User: What is the target, and where does the binder sit?

Target sequence: MPHDLDRDAVIYLTHRQWEGKRELDSLQLTTQGKLSYEQGEDVWRVSYKESDVTGLNDTLTSVSLYPDGRVRISREGQIRQELDFIKGEQLIEQRETPFGRMKFSIFTHEVDGKLNEAGGDLSLGYVLSFNDRHTYSANVQFHITPRGFIPEEPDNRPEI

Starting minibinder, 87 residues: LDIEEILEFLLELYGFFQYVQKGAAAFLAKYLSEEEVEELFERAREEFEEAEEEFEEGEVSEEELNLRKMLFRLAEAVKKAAEEEKN

The predicted pose of the binder on its target:
């Protein structure tokens, strides 16, 4: 059974978004952060500071993989936010905006993640909608490699 | 429309678009006239330049300076998105 872990890691992030068939952005970046595991909650977590590429250098982003397969992205800094991604589920929020009351929706169609002491991969696929219109598709992929980790043989660690 | 409220909303959009500037910018550009896009850009630029001066004088925090810098970059992205729609 895994014990608590907190280890330096290299995080490879691929981020793609579309409006219909038009690709708005395709971004790949590599950053440094932490891979952690909390035995009591059975939660794997990846955290890193945002870079000049995203424009808010002081923001800490945390990506948490829960035992039920839910992924949470939390941000602390110039933007405070907490979003849950659950396959097949829609997050809906009503907000007052300068253009009137607006419905913000995130529908998650893909959440796939495997993390262990050797790092791993996490993938999100979702659709942003505004007033049930103006849809934007997104795919976010993380690849995590712990720094200084050298596997000695094929790994039989449990997956959760 | 209050330009400051639009700037604040743009920051919220940036968060919802998971820090993808072009997504947030493309969305907001659909709601603004060419005149409003220019007003947004000029206001964001002015506020950033003012924050730079005030930061050098010790009158605003680095956090406030970073926020105004990011808002200016987002407003610039909105202007670019609006110009691309014209062509």
């Amino acid at each position: 059974m895994p014990h608590d872990l907190d280890r330096d890691a290299v995080i490879y992030l691929t981020h793609r978004q579309w409006e219909g068939k038009r690709e708005l952005d395709s971004l790949q970046l590599t950053t440094q952060g932490k891979l952690s595991y909390e035995q009591g909650e059975d939660v794997w977590r990846v955290s890193y500071k945002e870079s000049d590429v995203t424009g808010l250098n002081d923001t800490l982003t945390s990506v948490s993989l829960y035992p039920d397969g839910r992924v949470r992205i939390s941000r602390e800094g110039q933007i405070r936010q907490e979003l849950d991604f659950i396959k097949g589920e829609q997050l809906i929020e009503q907000r007052e905006t300068p253009f009137g009351r607006m419905k913000f929706s995130i529908f998650t169609h893909e959440v796939d993640g495997k993390l262990n002491e050797a790092g791993g991969d996490l993938s999100l696929g979702y659709v942003l909608s505004f007033n049930d219109r103006h849809t934007y598709s997104a795919n976010v992929q993380f690849h995590i490699t712990p720094r200084g980790f050298i596997p000695e043989e094929p790994d039989n660690r449990p997956e959760i | 429309l209050d330009i400051e409220e639009i700037l604040e909303f743009l920051l919220e959009l940036y968060g919802f678009f998971q820090y993808v500037q072009k997504g947030a910018a493309a969305f907001l550009a659909k709601y603004l006239s060419e005149e409003e896009v220019e007003e947004l850009f000029e206001r964001a630029r002015e506020e950033f330049e003012e924050a730079e001066e005030e930061f050098e004088e010790g009158e605003v925090s680095e956090e406030e300076l970073n926020l105004r810098k990011m808002l200016f970059r987002l407003a610039e992205a909105v202007k670019k998105a609006a110009e691309e729609e014209k062509n």

Reply: The target is a DUF1934 domain-containing protein from a Clostridiaceae bacterium. The site spans its strands and neighbouring loops, including the loop bearing Pro98 and Phe99. The binder meets it mainly through helices 1, 2 and 4 and the loop between the first two. All structures here are computed, and each outcome comes from comparing predicted interfaces rather than from measurement.

User: The first mutant makes the binder edits F16L and Y31W. What do they replace, and how does it fare?

Reply: Binder Phe16 rests on target Phe104, and binder Tyr31 on target Phe99 and Met102. The mutant ties with the start in silico, so the start remains the incumbent, the best design so far. Both replacements keep those partners, suggesting that other hydrophobic side chains can serve.

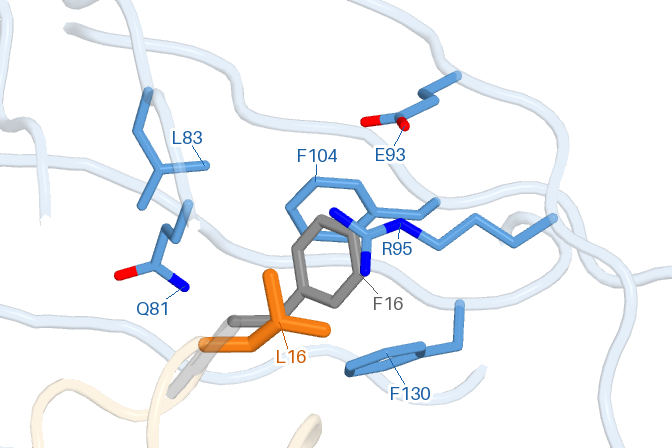
F16L is shown with target Phe104 and Phe130, with the old side chain gray, the new one orange and target residues blue. Each close-up shows one of several predicted models, with close polar atoms joined by dashes; the discussion ignores those that don't recur across predictions.

User: What about Y31L with N87Q?

Reply: Binder Tyr31, in helix 2, lies against target Phe99 and Met102, while the binder's terminal Asn87 has no stable contact. Predicted binding is about the same. Leu31 keeps only target Phe99, so reaching Met102 from here seems dispensable.

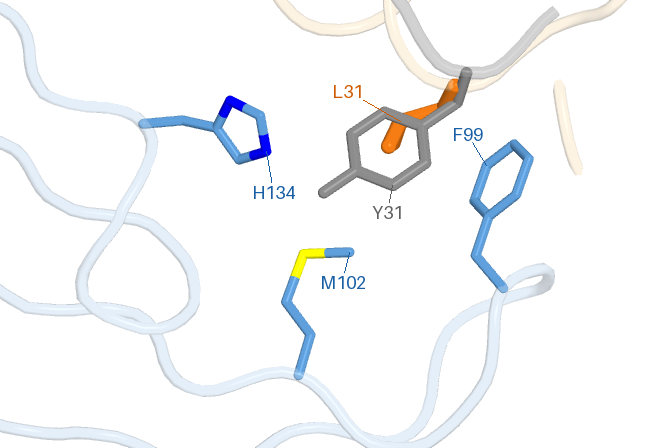
Y31L is shown with target Phe99, Met102 and His134.

User: And V20S?

Reply: Binder Val20, in the loop after helix 1, touches target His15, Gln17 and Asp25. This mutant outperforms the start in silico and becomes the incumbent. Ser20 leaves His15 but hydrogen-bonds to Asp25, as do the backbones of binder Gln21 and Lys22. A small hydroxyl side chain probably suits this polar patch better than valine's methyl groups.

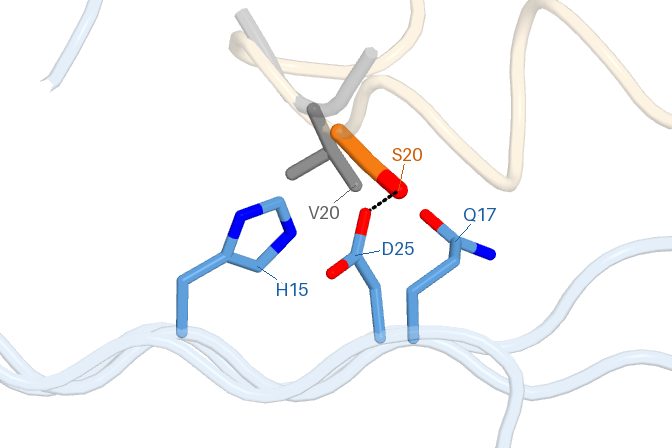
V20S is shown with target His15, Gln17 and Asp25.

User: With V20S carried forward, what does E64V do?

Reply: Binder Glu64, in helix 4, only grazes target Gln78. The edit is predicted to weaken binding and is dropped. Val64 has no lasting contact, and binder Lys22 loses its backbone bond to target Asp25. The local contacts do not explain the result.

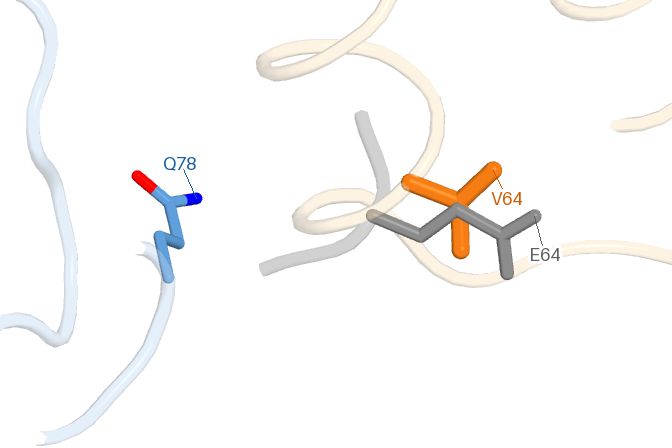
E64V is shown with target Gln78.

User: How about F17V with E84F?

Reply: Binder Phe17, in helix 1, nestles among target Gln17, Leu128, Phe130 and Tyr136; binder Glu84, in helix 4, brushes target Arg22. The pair underperforms the incumbent in silico. Val17 reaches only Leu128, and Phe84 finds no steady partner. Losing a ring among aromatic neighbours is a plausible cause, though the edits are not separated.

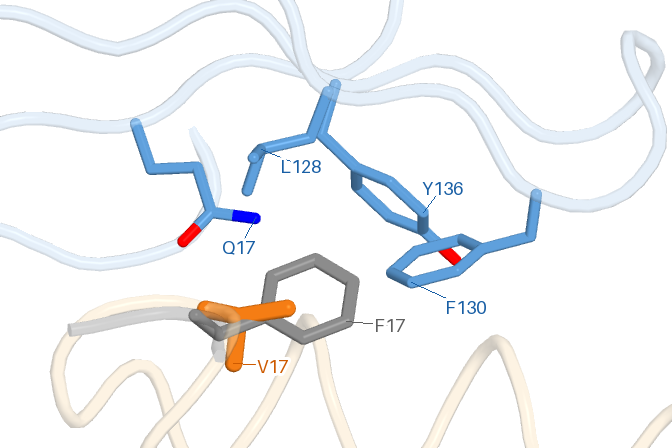
F17V is shown with target Gln17, Leu128, Phe130 and Tyr136.

User: What happens with S20T and K22L?

Reply: Binder Ser20 hydrogen-bonds to target Asp25, and binder Lys22, in helix 2, lies along target Leu24 and Asp25. Weaker binding is predicted, so neither edit is kept. Leu22 preserves the lysine's contacts, while Thr20 bonds to target Gln17 instead of Asp25. The redirected hydroxyl may matter, as may removing a positive charge near the aspartate.

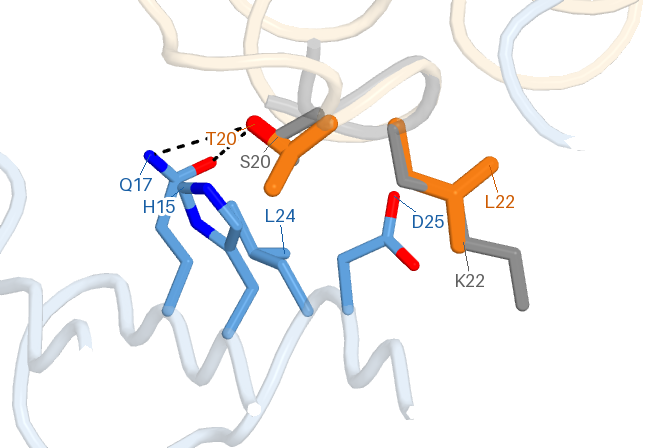
S20T and K22L are shown with target Gln17, Leu24 and Asp25.

User: And E63D?

Reply: Binder Glu63, in helix 4, sits against the like-charged target Asp58 and makes a backbone hydrogen bond to target Gln78. In silico, the mutant is level with the incumbent, which stays. Asp63 loses that bond and touches target Asn57. Any repulsion from Asp58 presumably persists, since the charge is the same.

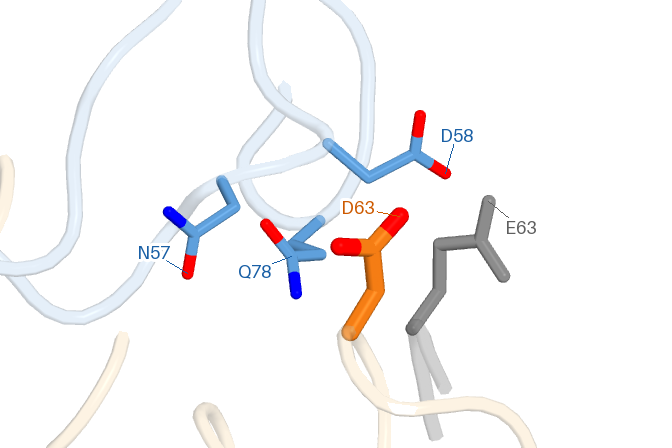
E63D is shown with target Asn57, Asp58 and Gln78.

User: What does I6M do?

Reply: Binder Ile6, in helix 1, leans on target Pro98 and Phe99. The mutant underperforms in silico. Met6 only skims Pro98, suggesting that branched isoleucine fits this hydrophobic loop better than a flexible, unbranched chain.

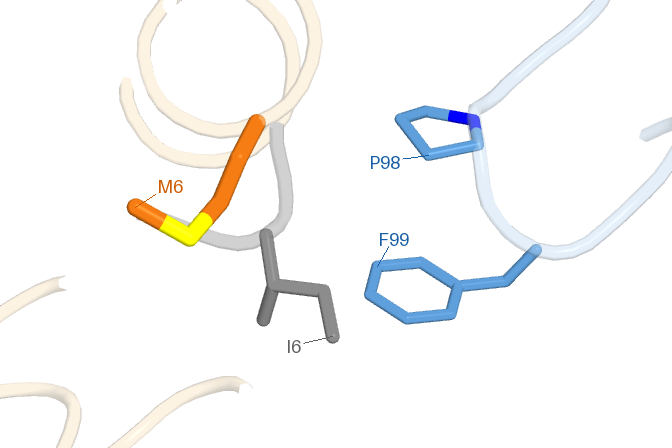
I6M is shown with target Pro98 and Phe99.

User: And L11P, in the same helix?

Reply: Binder Leu11 contacts target Ile79. Proline here is predicted to weaken binding. It hardly reaches Ile79 and, lacking a backbone amide hydrogen, probably disturbs the helix too.

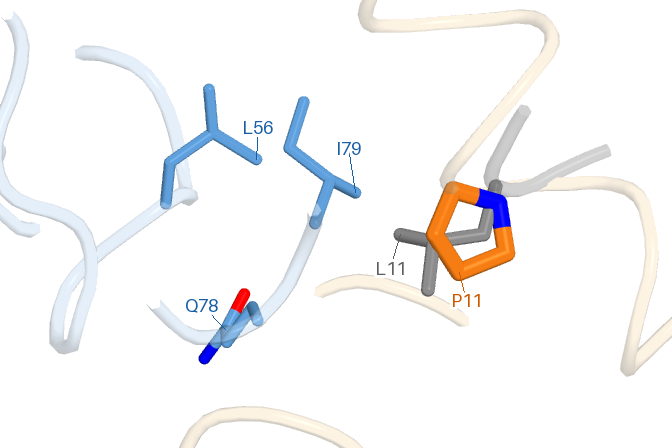
L11P is shown with target Leu56, Gln78 and Ile79.

User: What about L11V with E64F?

Reply: Binder Leu11 meets target Ile79, and binder Glu64 has only a glancing contact with target Gln78. The computed result is a tie, leaving the incumbent in place. Val11 retains Ile79, which may be all this position needs. Phe64 has no stable partner, so losing the glutamate is not always costly.

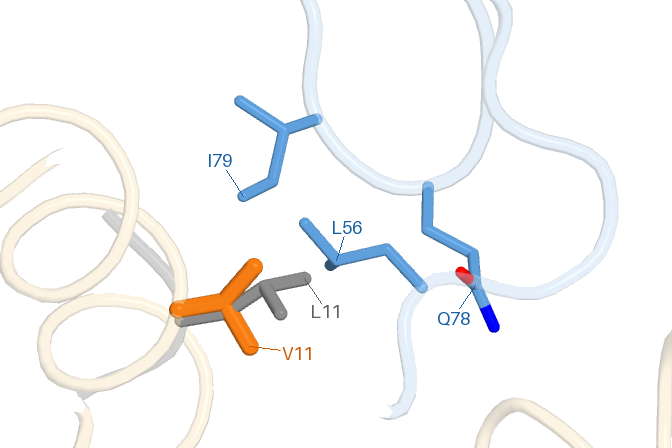
L11V is shown with target Leu56, Gln78 and Ile79.

User: How does F16V fare?

Reply: In the incumbent, binder Phe16 sits among target Leu83, Phe104, Ile106, Leu128 and Phe130. Predicted binding hardly changes. Val16 still reaches Phe104, Leu128 and Phe130, apparently enough hydrophobic contact without a ring.

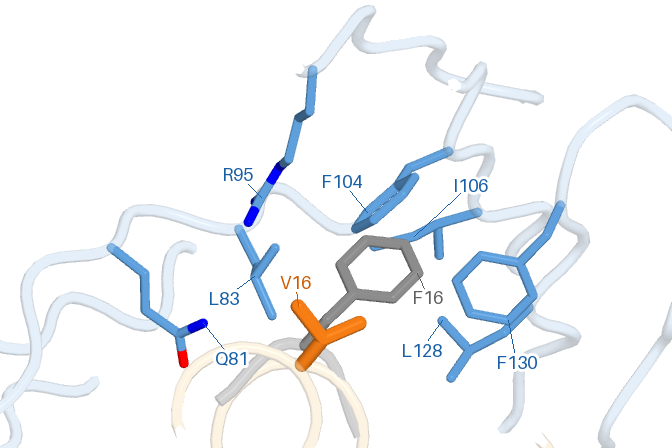
F16V is shown with target Leu83, Phe104, Ile106, Leu128 and Phe130.

User: And A26R with M70L?

Reply: Binder Ala26, in helix 2, lightly touches target Glu19, Leu24 and Tyr136; binder Met70, in helix 4, covers target Gly55 and Leu56. The mutant matches the incumbent in silico and is not kept. Leu70 holds the same contacts. Arg26 forms a salt bridge with Glu19 but also approaches target Arg22, so attraction and repulsion may cancel.

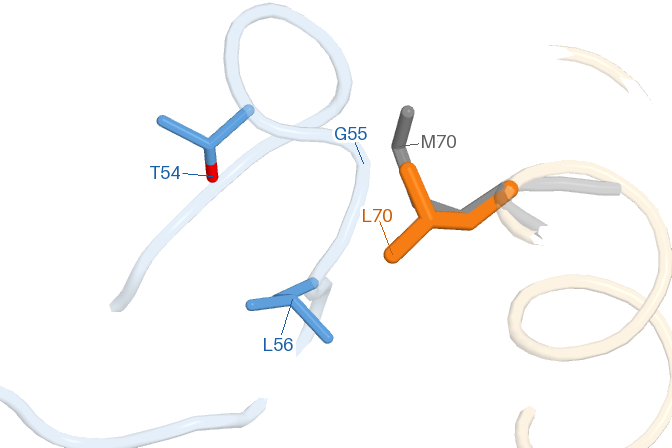
M70L is shown with target Thr54, Gly55 and Leu56.

User: What comes of L13F with E63Y?

Reply: Binder Leu13, in helix 1, touches target Phe130, while binder Glu63 meets target Asp58 and Gln78. This mutant underperforms by a large margin in silico. Phe13 adds target Met102, and Tyr63 rests on Gln78 without the backbone bond. Meanwhile, binder Phe16 loses target Ile106 and Phe130, and binder Ile6 loses target Phe99. The bulkier Phe13 may unseat helix 1, but either edit could be responsible.

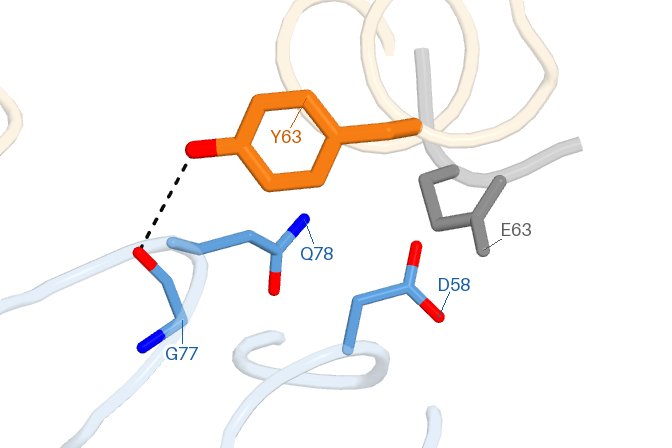
E63Y is shown with target Asp58, Gly77 and Gln78.

User: How about L11F with L32I?

Reply: Binder Leu11 lies on target Ile79, and binder Leu32, in the loop after helix 2, on target Phe99. Modelled binding is about unchanged, and the incumbent stands. Ile32 keeps Phe99, while Phe11 extends to target Leu56 and Gln78. Binder Met70 loses Leu56, so contact may simply be redistributed.

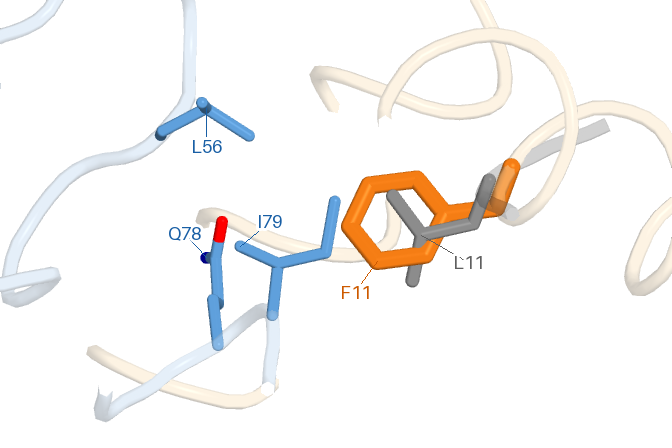
L11F is shown with target Leu56, Gln78 and Ile79.

User: And Y31F?

Reply: Binder Tyr31 contacts target Phe99 and Met102. The edit is neutral in silico. Phe31 keeps both partners, which suggests the hydroxyl contributes little.

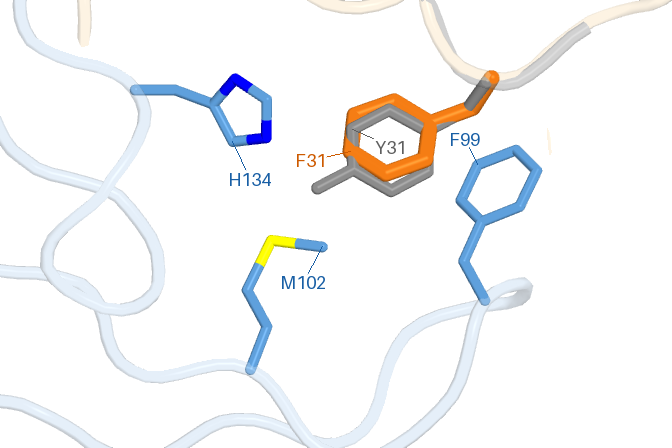
Y31F is shown with target Phe99, Met102 and His134.

User: What about L1W with Y19S?

Reply: The binder's terminal Leu1 has no persistent contact in the incumbent, whereas its loop residue Tyr19 lies against target Glu50, Thr54, Arg75 and Ile79. Together the edits are predicted to weaken binding. Trp1 reaches target Phe99, and Ser19 hydrogen-bonds to Glu50 but gives up Arg75 and Ile79. Those gains probably cannot replace the tyrosine's broad surface, although neither edit appears alone.

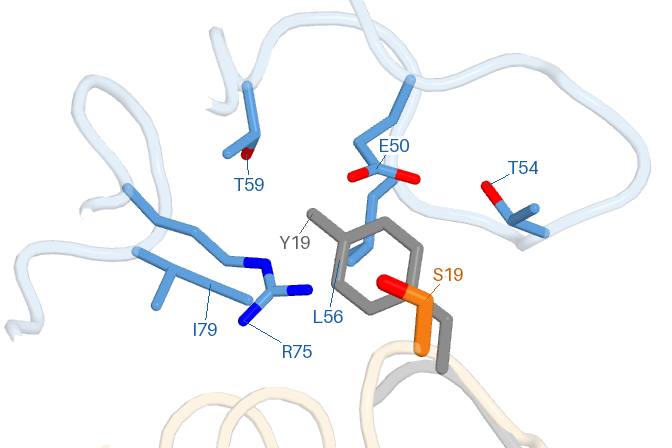
Y19S is shown with target Glu50, Thr54, Arg75 and Ile79.

User: And F16L with K30V?

Reply: Binder Phe16 occupies the hydrophobic patch around target Phe104, and binder Lys30, in helix 2, forms a salt bridge with target Glu19. The mutant draws level in silico, so the incumbent stays. Leu16 touches only Phe104, and Val30 has no steady contact. The bridge may be worth little, as is common when water competes for the charges.

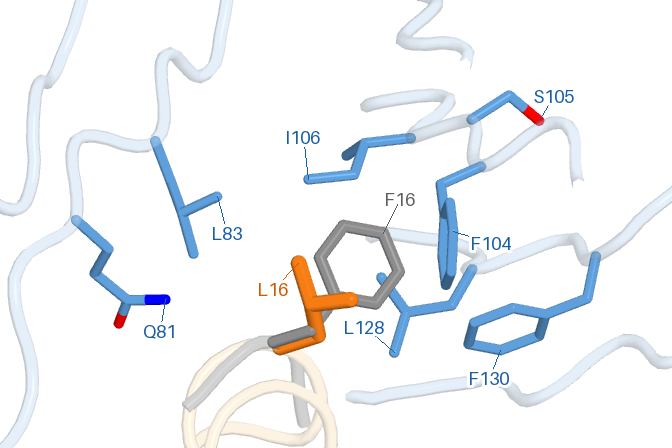
F16L is shown with target Leu83, Phe104, Ile106, Leu128 and Phe130.

User: What happens with Q18M and F27L?

Reply: Binder Gln18, in the loop after helix 1, hydrogen-bonds to target Arg75 and, through its backbone, to target His15. Binder Phe27, in helix 2, touches target Met102, Phe130, His134 and Tyr136. The pair is predicted to strengthen binding, and this mutant becomes the incumbent. Met18 settles among target His15, Ile73, Phe85, Tyr126 and Val140, with a backbone bond to Arg75. Leu27 keeps the old partners except Met102. Methionine plausibly fills a largely hydrophobic pocket that suits glutamine less well, but the gain belongs to the edits jointly.

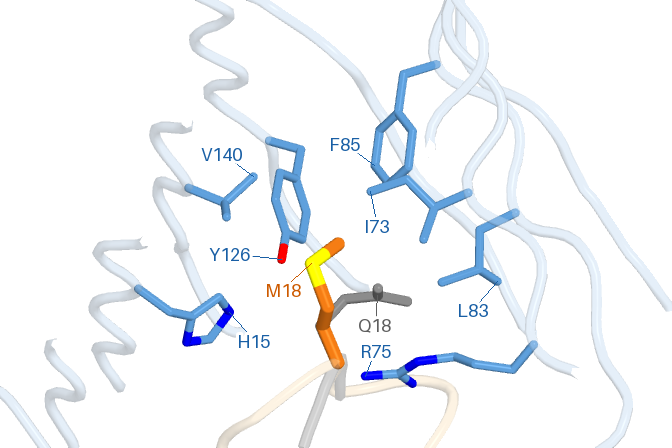
Q18M is shown with target His15, Ile73, Arg75, Phe85, Tyr126 and Val140.

User: Which design is best overall?

Reply: The one carrying Q18M, V20S and F27L. It far outperforms the start in silico, and its interface is predicted with confidence.

Final sequence: LDIEEILEFLLELYGFFMYSQKGAAALLAKYLSEEEVEELFERAREEFEEAEEEFEEGEVSEEELNLRKMLFRLAEAVKKAAEEEKN

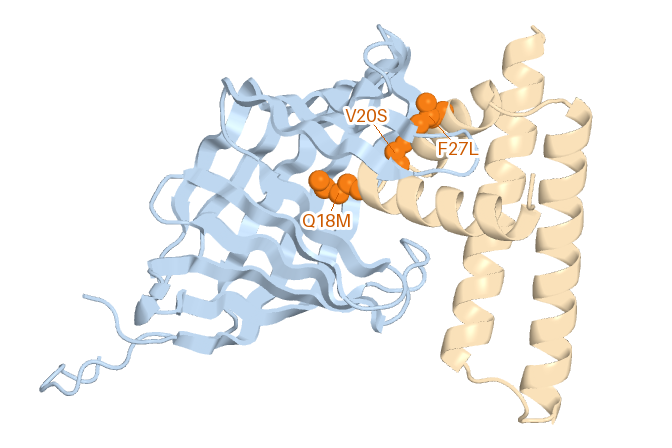
The final complex is shown with the target pale blue, the binder pale orange and the side chains that differ from the start as orange spheres.

User: What does this target want from a binder?

Reply: The predictions favor a binder loop that matches mixed chemistry: Met18 in the hydrophobic pocket by target Ile73 and Phe85, a broad aromatic at position 19, and a small hydrogen-bond donor at position 20 facing target Asp25. Around it, they favor binder Phe17 and Leu27 against target Phe130 and Tyr136, and binder Ile6 against target Pro98 and Phe99. Of these, only positions 6 and 20 are supported by single edits.

Binder positions 11, 16 and 31 accept hydrophobic side chains of several sizes, and salt bridges to target Glu19 show no clear predicted benefit. The predictions argue against proline at position 11, methionine at 6 and valine at 64. Paired edits also caution against shrinking the rings at 17 and 19, against S20T with K22L, and most strongly against L13F with E63Y.